Tuning a minibinder against an SRPBCC domain-containing protein

A phenylalanine sits on a loop at the edge of this binding site, offering a flat, greasy ring for a partner to lean on. It belongs to an SRPBCC domain-containing protein from Saprospiraceae, our target. All structures and outcomes here come from a predictive model, not from measurement, and real binding may differ.

The target sequence: MEIIKRLSENPILIAVQVFVRSPIENVWEHWTLPEHIMQWNNASPDWHTTSAKNDLKDGGKFNYRMEAKDGSFGFDFSGVYSYVAYEKAINYTMDDGRTCEIDFQSNGEGILITQRFEAEEENTLELQKFGWQAIMDNFKNYSESSQ

The starting binder, 67 residues long: MKLLRLPFVPVDENTPREKTEKELKEWEDFLPAVRANLESHPNPTKAAKIQYMMVTARVDYLKQQLQ

Computed backbone of the complex, before any changes:
Amino acid sequence: MEIIKRLSENPILIAVQVFVRSPIENVWEHWTLPEHIMQWNNASPDWHTTSAKNDLKDGGKFNYRMEAKDGSFGFDFSGVYSYVAYEKAINYTMDDGRTCEIDFQSNGEGILITQRFEAEEENTLELQKFGWQAIMDNFKNYSESSQ
Amino acid sequence: MKLLRLPFVPVDENTPREKTEKELKEWEDFLPAVRANLESHPNPTKAAKIQYMMVTARVDYLKQQLQ
């Protein structure tokens, strides 16, 4: 199969970020385990993730089924991990060929999580940043409230 | 193919309410077109599928800001 869905030869990167006031071991667990992912991986309360599969290792695959709660629509968010460093970094390639790099930085007060992903060309940069940041904000709330 | 270029206004305590109301109206008016595009296309792109989620999320967010 040719990689026809490469969206740009000079990709624009979008960064989204949160600071989570929780220990790295909890943040990592909340970010990576399917039962947690299903609780926070939505951009608004009208959506939910109904299944999550996550083979978290170099070359492993993930698949999150994301659906509107009213049943009107859904889609899969999936990809392949290119690099996983326990409690430090997760890099992956989405099924459309775009990359995302995630780093987890501790400063003793909490964990700064930064995602830098390639923008696609069908949606505006602003809408993409909003959507990814909304999920990050939801993760922060979930992780800080879970214990 | 490209998303309609609607205004995207950062919302904070200094944002005039009328700007938020205008943006919300524009996104709400756009939603039927997003749905129609998905329903009429036999193989919508992943970006088109995600667009629906992101627009609904923006609508929800703006409504929350106006409560």
């Amino acid at each position: 199969m040719e990689i026809i869905k490469r969206l740009s030869e000079n990709p624009i990167l979008i960064a989204v970020q949160v600071f989570v006031r929780s220990p790295i071991e909890n943040v990592w667990e909340h970010w990576t385990l399917p039962e947690h992912i299903m609780q926070w991986n939505n951009a608004s309360p009208d959506w939910h993730t109904t299944s999550a599969k996550n083979d978290l290792k170099d070359g492993g695959k993930f698949n999150y089924r994301m659906e509107a709660k009213d049943g009107s629509f859904g889609f899969d968010f999936s990809g392949v991990y290119s690099y996983v460093a326990y409690e430090k970094a997760i890099n992956y390639t989405m099924d459309d060929g775009r990359t995302c790099e995630i780093d987890f930085q501790s400063n003793g007060e909490g964990i700064l999580i930064t995602q830098r992903f390639e923008a696609e060309e069908e949606n505006t940069l602003e809408l993409q940043k909003f959507g990814w940041q909304a999920i990050m904000d939801n993760f922060k709330n979930y992780s800080e409230s879970s214990q | 193919m490209k998303l309609l270029r609607l205004p995207f206004v950062p919302v904070d305590e200094n944002t005039p309410r009328e700007k938020t109301e205008k943006e919300l109206k524009e996104w709400e008016d756009f939603l039927p077109a997003v749905r129609a595009n998905l329903e009429s296309h036999p193989n919508p792109t992943k970006a088109a599928k995600i667009q629906y989620m992101m627009v609904t999320a923006r609508v929800d967010y703006l409504k929350q800001q106006l409560q």

The binder has an opening loop and two helices. Its second helix makes most of the contacts, running from that loop phenylalanine, the target's Phe73, toward a target helix carrying Leu127 and Phe130. Each trial makes one mutation in the binder and compares the result with the best design so far, the incumbent.

Trial 1. Phenylalanine goes in place of Met53, a second-helix residue that nestles against the target's Trp47, Met66 and Phe75. The mutation may render the binder less potent than the incumbent, according to the prediction. The ring keeps all three partners and also reaches the target's Asn42, Ala43 and Ile135, but the binder's Met54 and Asp60 each lose a contact. A rigid ring probably disturbs a fit that flexible methionine can adapt to.

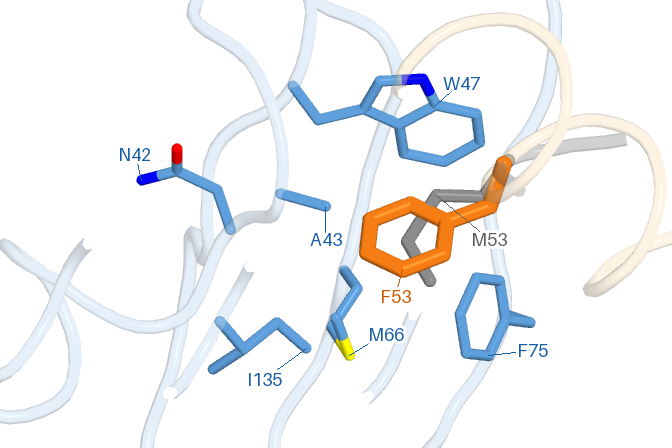
Phenylalanine in place of Met53, near the target's Trp47, Met66 and Phe75, with the old side chain gray, the new one orange and target residues blue. Here and below, any dashes link polar atoms that lie close in one sampled model; the text counts only contacts that most of the models share.

Trial 2. Arginine goes in place of Met53, facing the same target trio of Trp47, Met66 and Phe75. The predicted effect on binding is strongly negative. The model cannot place this variant with confidence, so there are no new contacts to read. Burying a charge among nonpolar side chains is a likely cost.

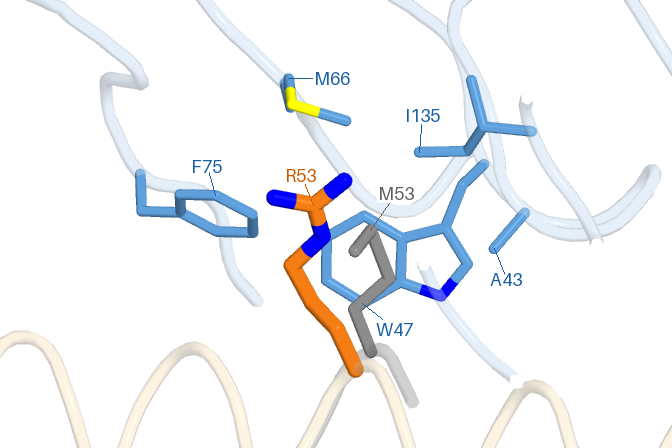
Arginine in place of Met53, overlaid on the earlier pose beside the target's Trp47, Met66 and Phe75.

Trial 3. Next is leucine in place of Asp60, which hydrogen-bonds from the second helix to the target's Ser44 and lies near the like charge of its Asp46. The model reports impaired binding. Leucine rests on the target's Ser44 and Pro45, while contacts elsewhere are both gained and lost. Removing the charge repulsion apparently does not make up for putting a greasy group, unable to hydrogen-bond, at this polar spot.

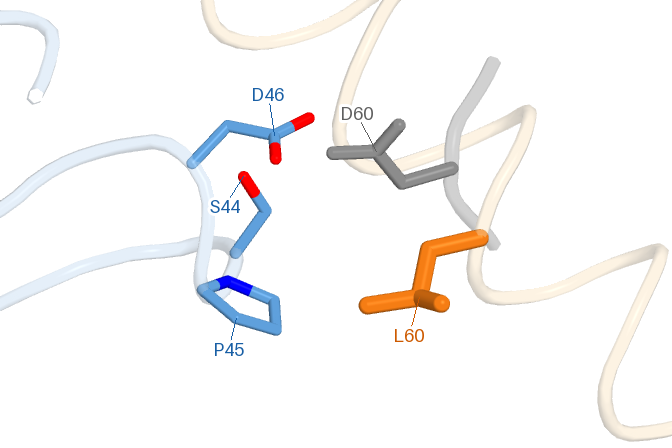
Leucine in place of Asp60, with the target's Ser44, Pro45 and Asp46.

Trial 4. Tyrosine goes in place of Leu38, which leans from the first helix onto the target's Phe73. This variant is predicted to be sharply affinity-lowering. No reliable binding arrangement emerges. Pairing two aromatic rings sounds attractive, but tyrosine may be the wrong shape for the space leucine fills.

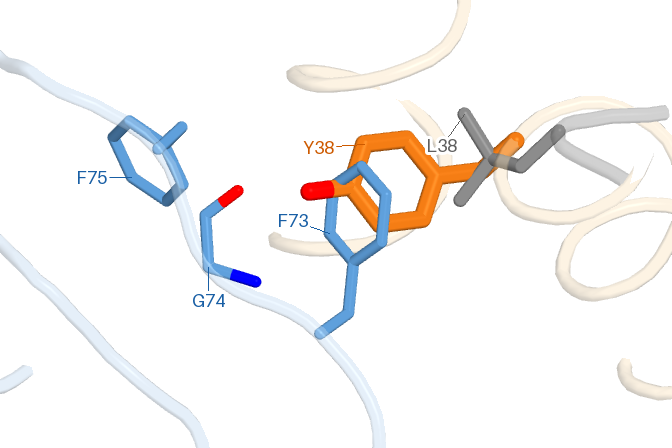
Tyrosine in place of Leu38, overlaid on the earlier pose near the target's Phe73, Gly74 and Phe75.

Trial 5. Phenylalanine in place of Leu38 offers the target's Phe73 a ring without a hydroxyl. Applied to the incumbent, it strongly disfavors binding in the model. Once more the binder's placement is uncertain. Since both rings fare badly, the hydroxyl alone is unlikely to explain the tyrosine result, and bulk or shape is the better suspect.

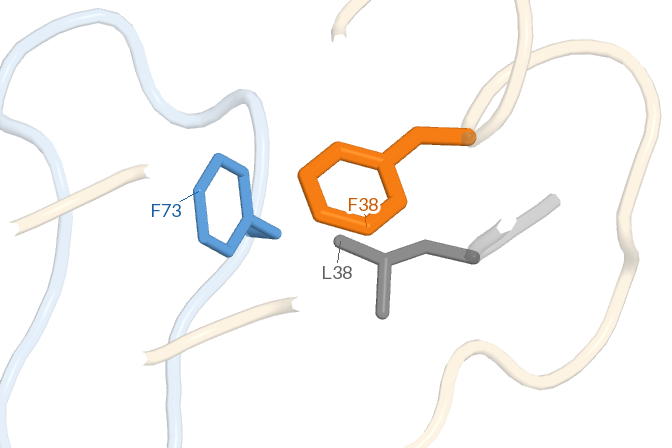
Phenylalanine in place of Leu38, beside the target's Phe73.

Trial 6. Threonine goes in place of Lys46, near the start of the second helix, where lysine forms a salt bridge with the target's Asp95 and a hydrogen bond to the backbone of its Asp76. The prediction is that this may leave the binder less potent. Threonine touches only the target's Phe75, and the binder's Asp60 lets go of the target's Ser44. A short, neutral side chain presumably cannot replace lysine's reach and charge.

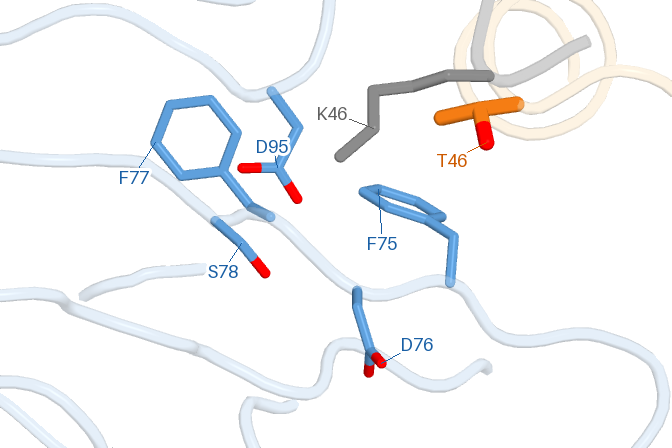
Threonine in place of Lys46, with the target's Phe75, Asp76 and Asp95.

Trial 7. Phenylalanine goes in place of Met54, which points from the second helix toward the target's Asn123, Leu127 and Gly131. The computed effect on binding is positive, and the variant becomes the incumbent. The ring meets the target's Ala43, Leu127, Gln128, Gly131 and Trp132, although the binder's Thr56 gives up a hydrogen bond to the target's Trp47. Glycine has no side chain, so Gly131 probably leaves a hollow in the target helix that a flat ring fills well.

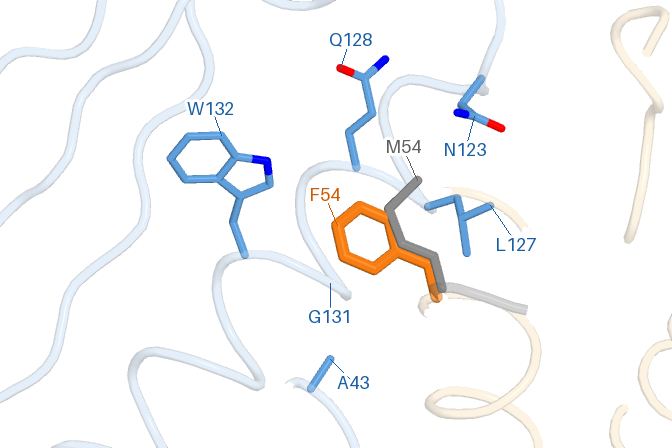
Phenylalanine in place of Met54, with the target's Leu127, Gln128, Gly131 and Trp132.

Trial 8. Lysine in place of Leu38 changes the first helix's contact with the target's Phe73. The model's verdict is severely impaired binding. Lysine still touches that ring, but the binder shifts, and its Phe8 leaves the target's Glu126 and Leu127. Taken with the two aromatic variants, this suggests the position needs a side chain that is both compact and nonpolar.

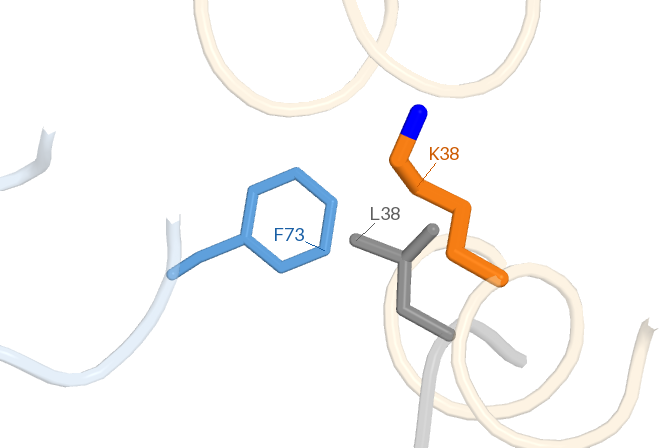
Lysine in place of Leu38, beside the target's Phe73.

Trial 9. Isoleucine goes in place of Thr56, a second-helix residue now resting against the target's Asp46 and Trp47. The variant is predicted to be affinity-enhancing and takes over as the incumbent. Isoleucine itself touches only Asp46. Elsewhere a few contacts drop away, while the binder's Arg35 gains a salt bridge to the target's Asp70 and its Lys49 bonds to the backbone of the target's Gly74. Threonine's hydroxyl had already lost its target partner, so it may have been dispensable, and the benefit may come from a subtle reseating.

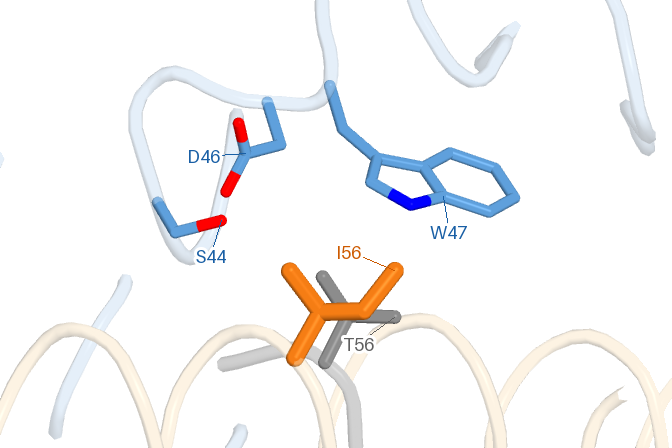
Isoleucine in place of Thr56, with the target's Ser44, Asp46 and Trp47.

Trial 10. Leucine goes in place of Lys49, which lies along the target's Phe75 and makes that second-helix hydrogen bond to the Gly74 backbone. Applied to the incumbent, the mutation is about binding-neutral in the model and is not kept. Leucine contacts both Phe73 and Phe75 on the target. Extra nonpolar contact seems roughly to offset the lost bond.

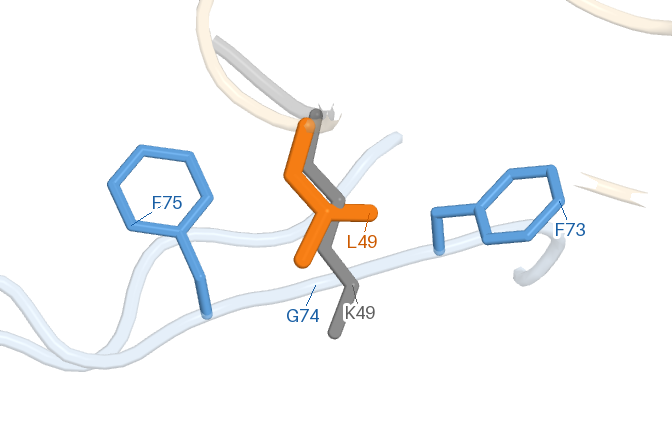
Leucine in place of Lys49, with the target's Phe73, Gly74 and Phe75.

Trial 11. In the opening loop, tryptophan goes in place of Phe8, which covers the target's Glu126, Leu127 and Phe130. The model suggests this may make the binder less potent. Tryptophan keeps Glu126 and Phe130, but neither it nor the binder's Trp27 now reaches Leu127. The larger ring may hold this part of the binder away from the target helix.

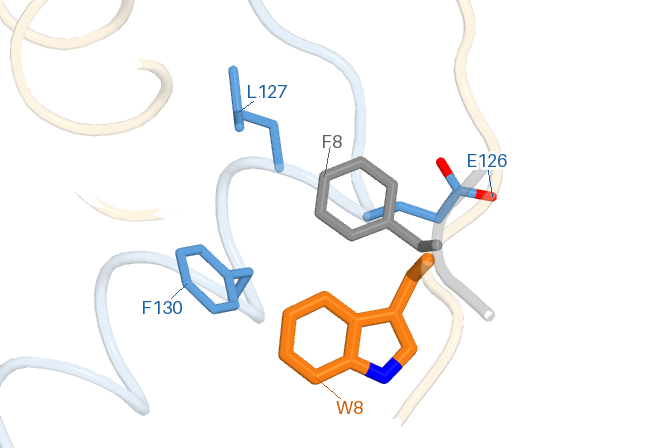
Tryptophan in place of Phe8, with the target's Glu126, Leu127 and Phe130.

Trial 12. Glutamate goes in place of Asp29, a first-helix residue with no consistent target contact. The predicted effect on binding is essentially neutral, so the incumbent stays. Glutamate finds no steady partner either, as one might expect when the charge is unchanged and the position is away from the interface.

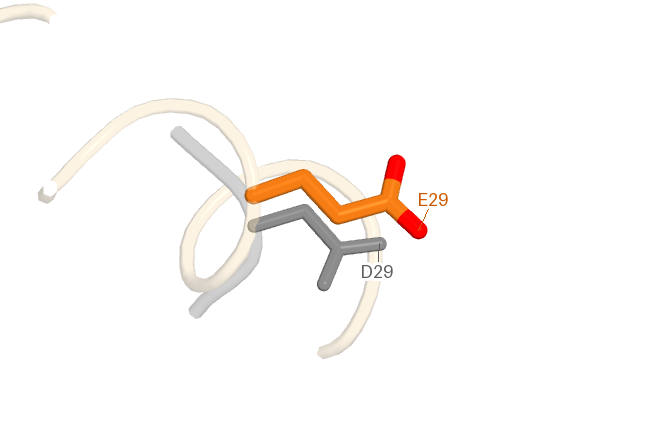
Glutamate in place of Asp29, with no target residue near enough to draw.

Trial 13. Phenylalanine goes in place of Tyr61, which meets the target's Phe130 late in the second helix. The model returns practically unaltered binding, and tyrosine is retained. The new ring keeps the same partner, suggesting that the ring makes this contact and the hydroxyl adds little.

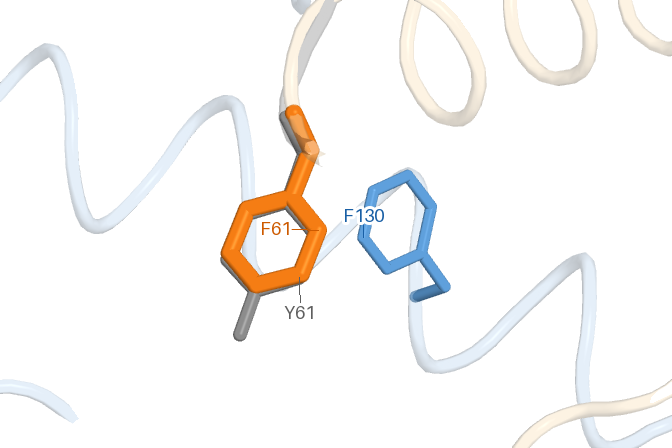
Phenylalanine in place of Tyr61, beside the target's Phe130.

Trial 14. Tryptophan goes in place of Glu39, which only grazes the target's Phe73 from the first helix. This variant is predicted to be affinity-lowering. Despite its size, tryptophan makes no firmer contact, and the salt bridge between the binder's Arg35 and the target's Asp70 disappears. Glu39 sits one helical turn from Arg35, so replacing it may unsettle the arginine.

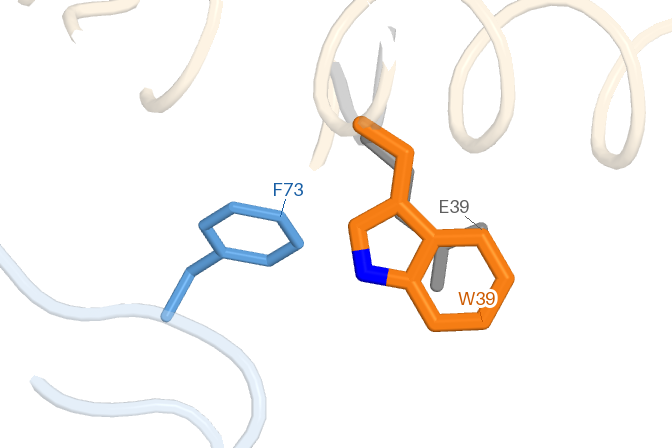
Tryptophan in place of Glu39, near the target's Phe73.

Trial 15. Glutamine goes in place of Arg58, another second-helix neighbor of the target's Phe130. Applied to the incumbent, it favors binding in the model and is carried forward. Glutamine keeps that contact, and the binder's Ala57 now joins it. The binder's Leu3 and Arg5 gain contacts with the target's Glu122 and Thr124, respectively, while its Thr45 and Gln51 lose hydrogen bonds to the same target loop. A smaller, neutral side chain may allow a closer approach, though these trades do not clearly explain the gain.

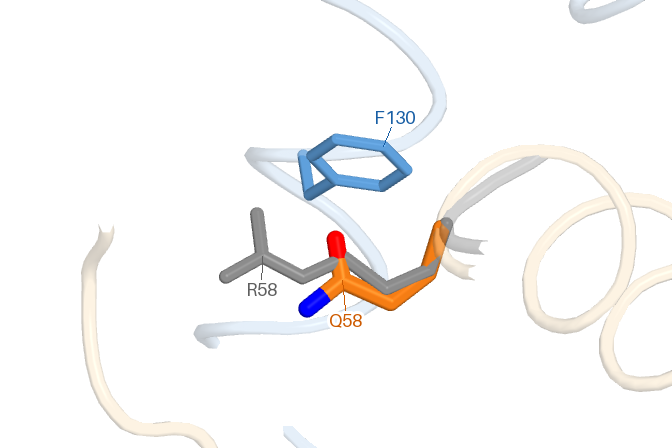
Glutamine in place of Arg58, beside the target's Phe130.

Trial 16. Arginine goes in place of Met1, the tip of the opening loop, which just brushes the target's Glu122. The prediction is that it may render the binder far less potent. Arginine lightly touches the target's Pro11 instead. The binder's Leu3, Arg5 and Phe8 each lose a contact, while its Thr45 and Gln51 regain their hydrogen bonds. The loop appears to be displaced, but so faint an original contact does not account for so large an effect.

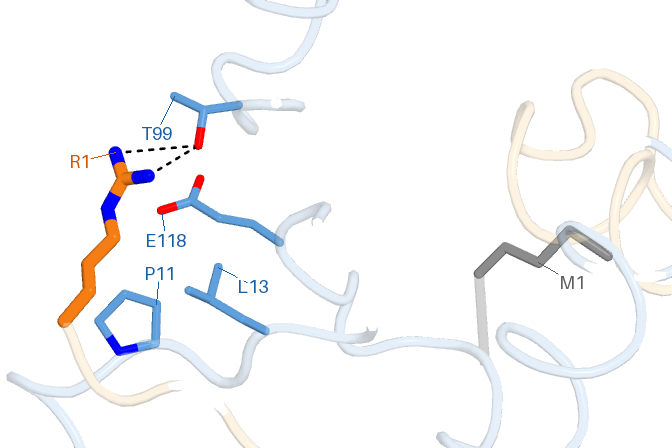
Arginine in place of Met1, with the old binder overlaid on the new pose and the target's Pro11, Leu13, Thr99 and Glu118 drawn.

Trial 17. Glycine goes in place of Arg5, which reaches from the opening loop to touch the target's Thr124 and hydrogen-bond to the backbone of its Glu122. The computed effect on binding is strongly negative. Glycine has no lasting contact, the binder shifts, and its Lys46 loses the salt bridge to the target's Asp95. Removing an anchor while making the loop more flexible probably loosens the whole arrangement.

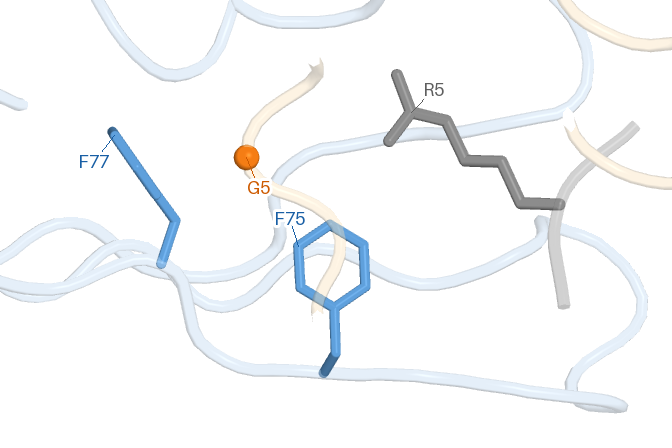
Glycine in place of Arg5, with the old binder overlaid on the new pose and the target's Phe75 and Phe77 drawn.

Trial 18. Tyrosine goes in place of Arg35, the first helix's salt-bridge partner for the target's Asp70. The model indicates greatly impaired binding. Tyrosine settles against the target's Phe73, while the binder's Glu39 loses contact with that ring and its Ala57 leaves the target's Phe130. An added aromatic contact seems a poor exchange for the charge pair.

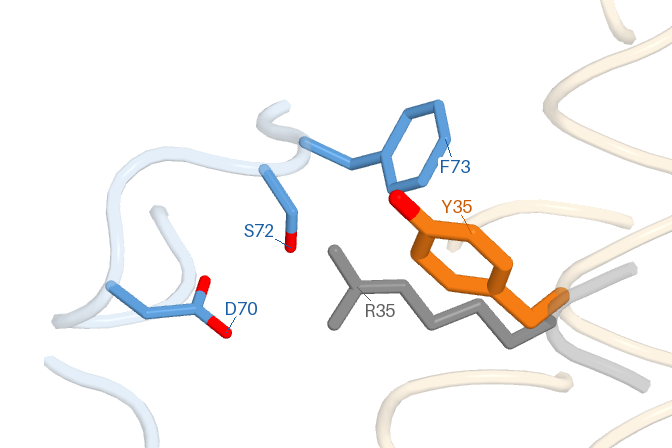
Tyrosine in place of Arg35, with the target's Asp70, Ser72 and Phe73.

The best design overall is the one from trial 15, carrying phenylalanine in place of Met54, isoleucine in place of Thr56 and glutamine in place of Arg58. It is predicted to bind far better than the starting design, with a confidently modelled interface.

The final sequence: MKLLRLPFVPVDENTPREKTEKELKEWEDFLPAVRANLESHPNPTKAAKIQYMFVIAQVDYLKQQLQ

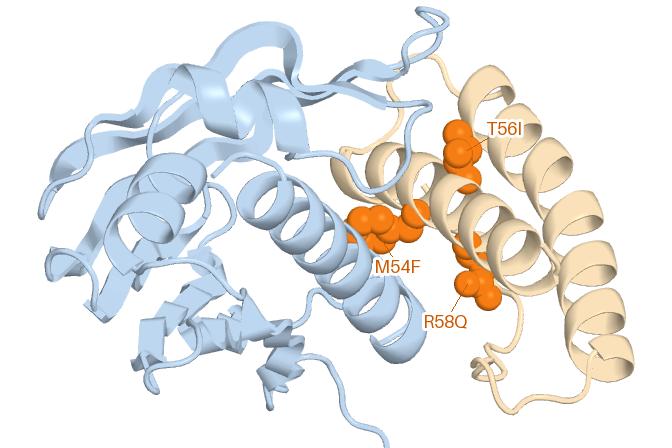
The whole final complex, with the target pale blue, the binder pale orange and side chains that differ from the start as orange spheres.

What does this target want from a binder? The predictions favor a nonpolar center with closely matched shapes: flexible Met53 against the target's Trp47, Met66 and Phe75, aromatic Phe54 over its Gly131, and compact Leu38 beside its Phe73. Around the target's Phe130, they favor the binder's Phe8, neutral Gln58 and either tyrosine or phenylalanine at position 61. Binder position 56 prefers isoleucine to threonine, and position 49 accepts lysine or leucine.

At the edges, the predictions favor long, positive side chains on the binder: Lys46 for the target's Asp95, Arg35 for its Asp70 and Arg5 for the backbone of its Glu122. They also support keeping the binder's Asp60 by the target's Ser44, and its Met1 rather than arginine. They argue against positive charge at binder positions 38 and 53, larger rings at 8, 38, 39 and 53, and trading away the polar anchors. Added bulk pays off in the model at position 54, where the target appears to have room for it.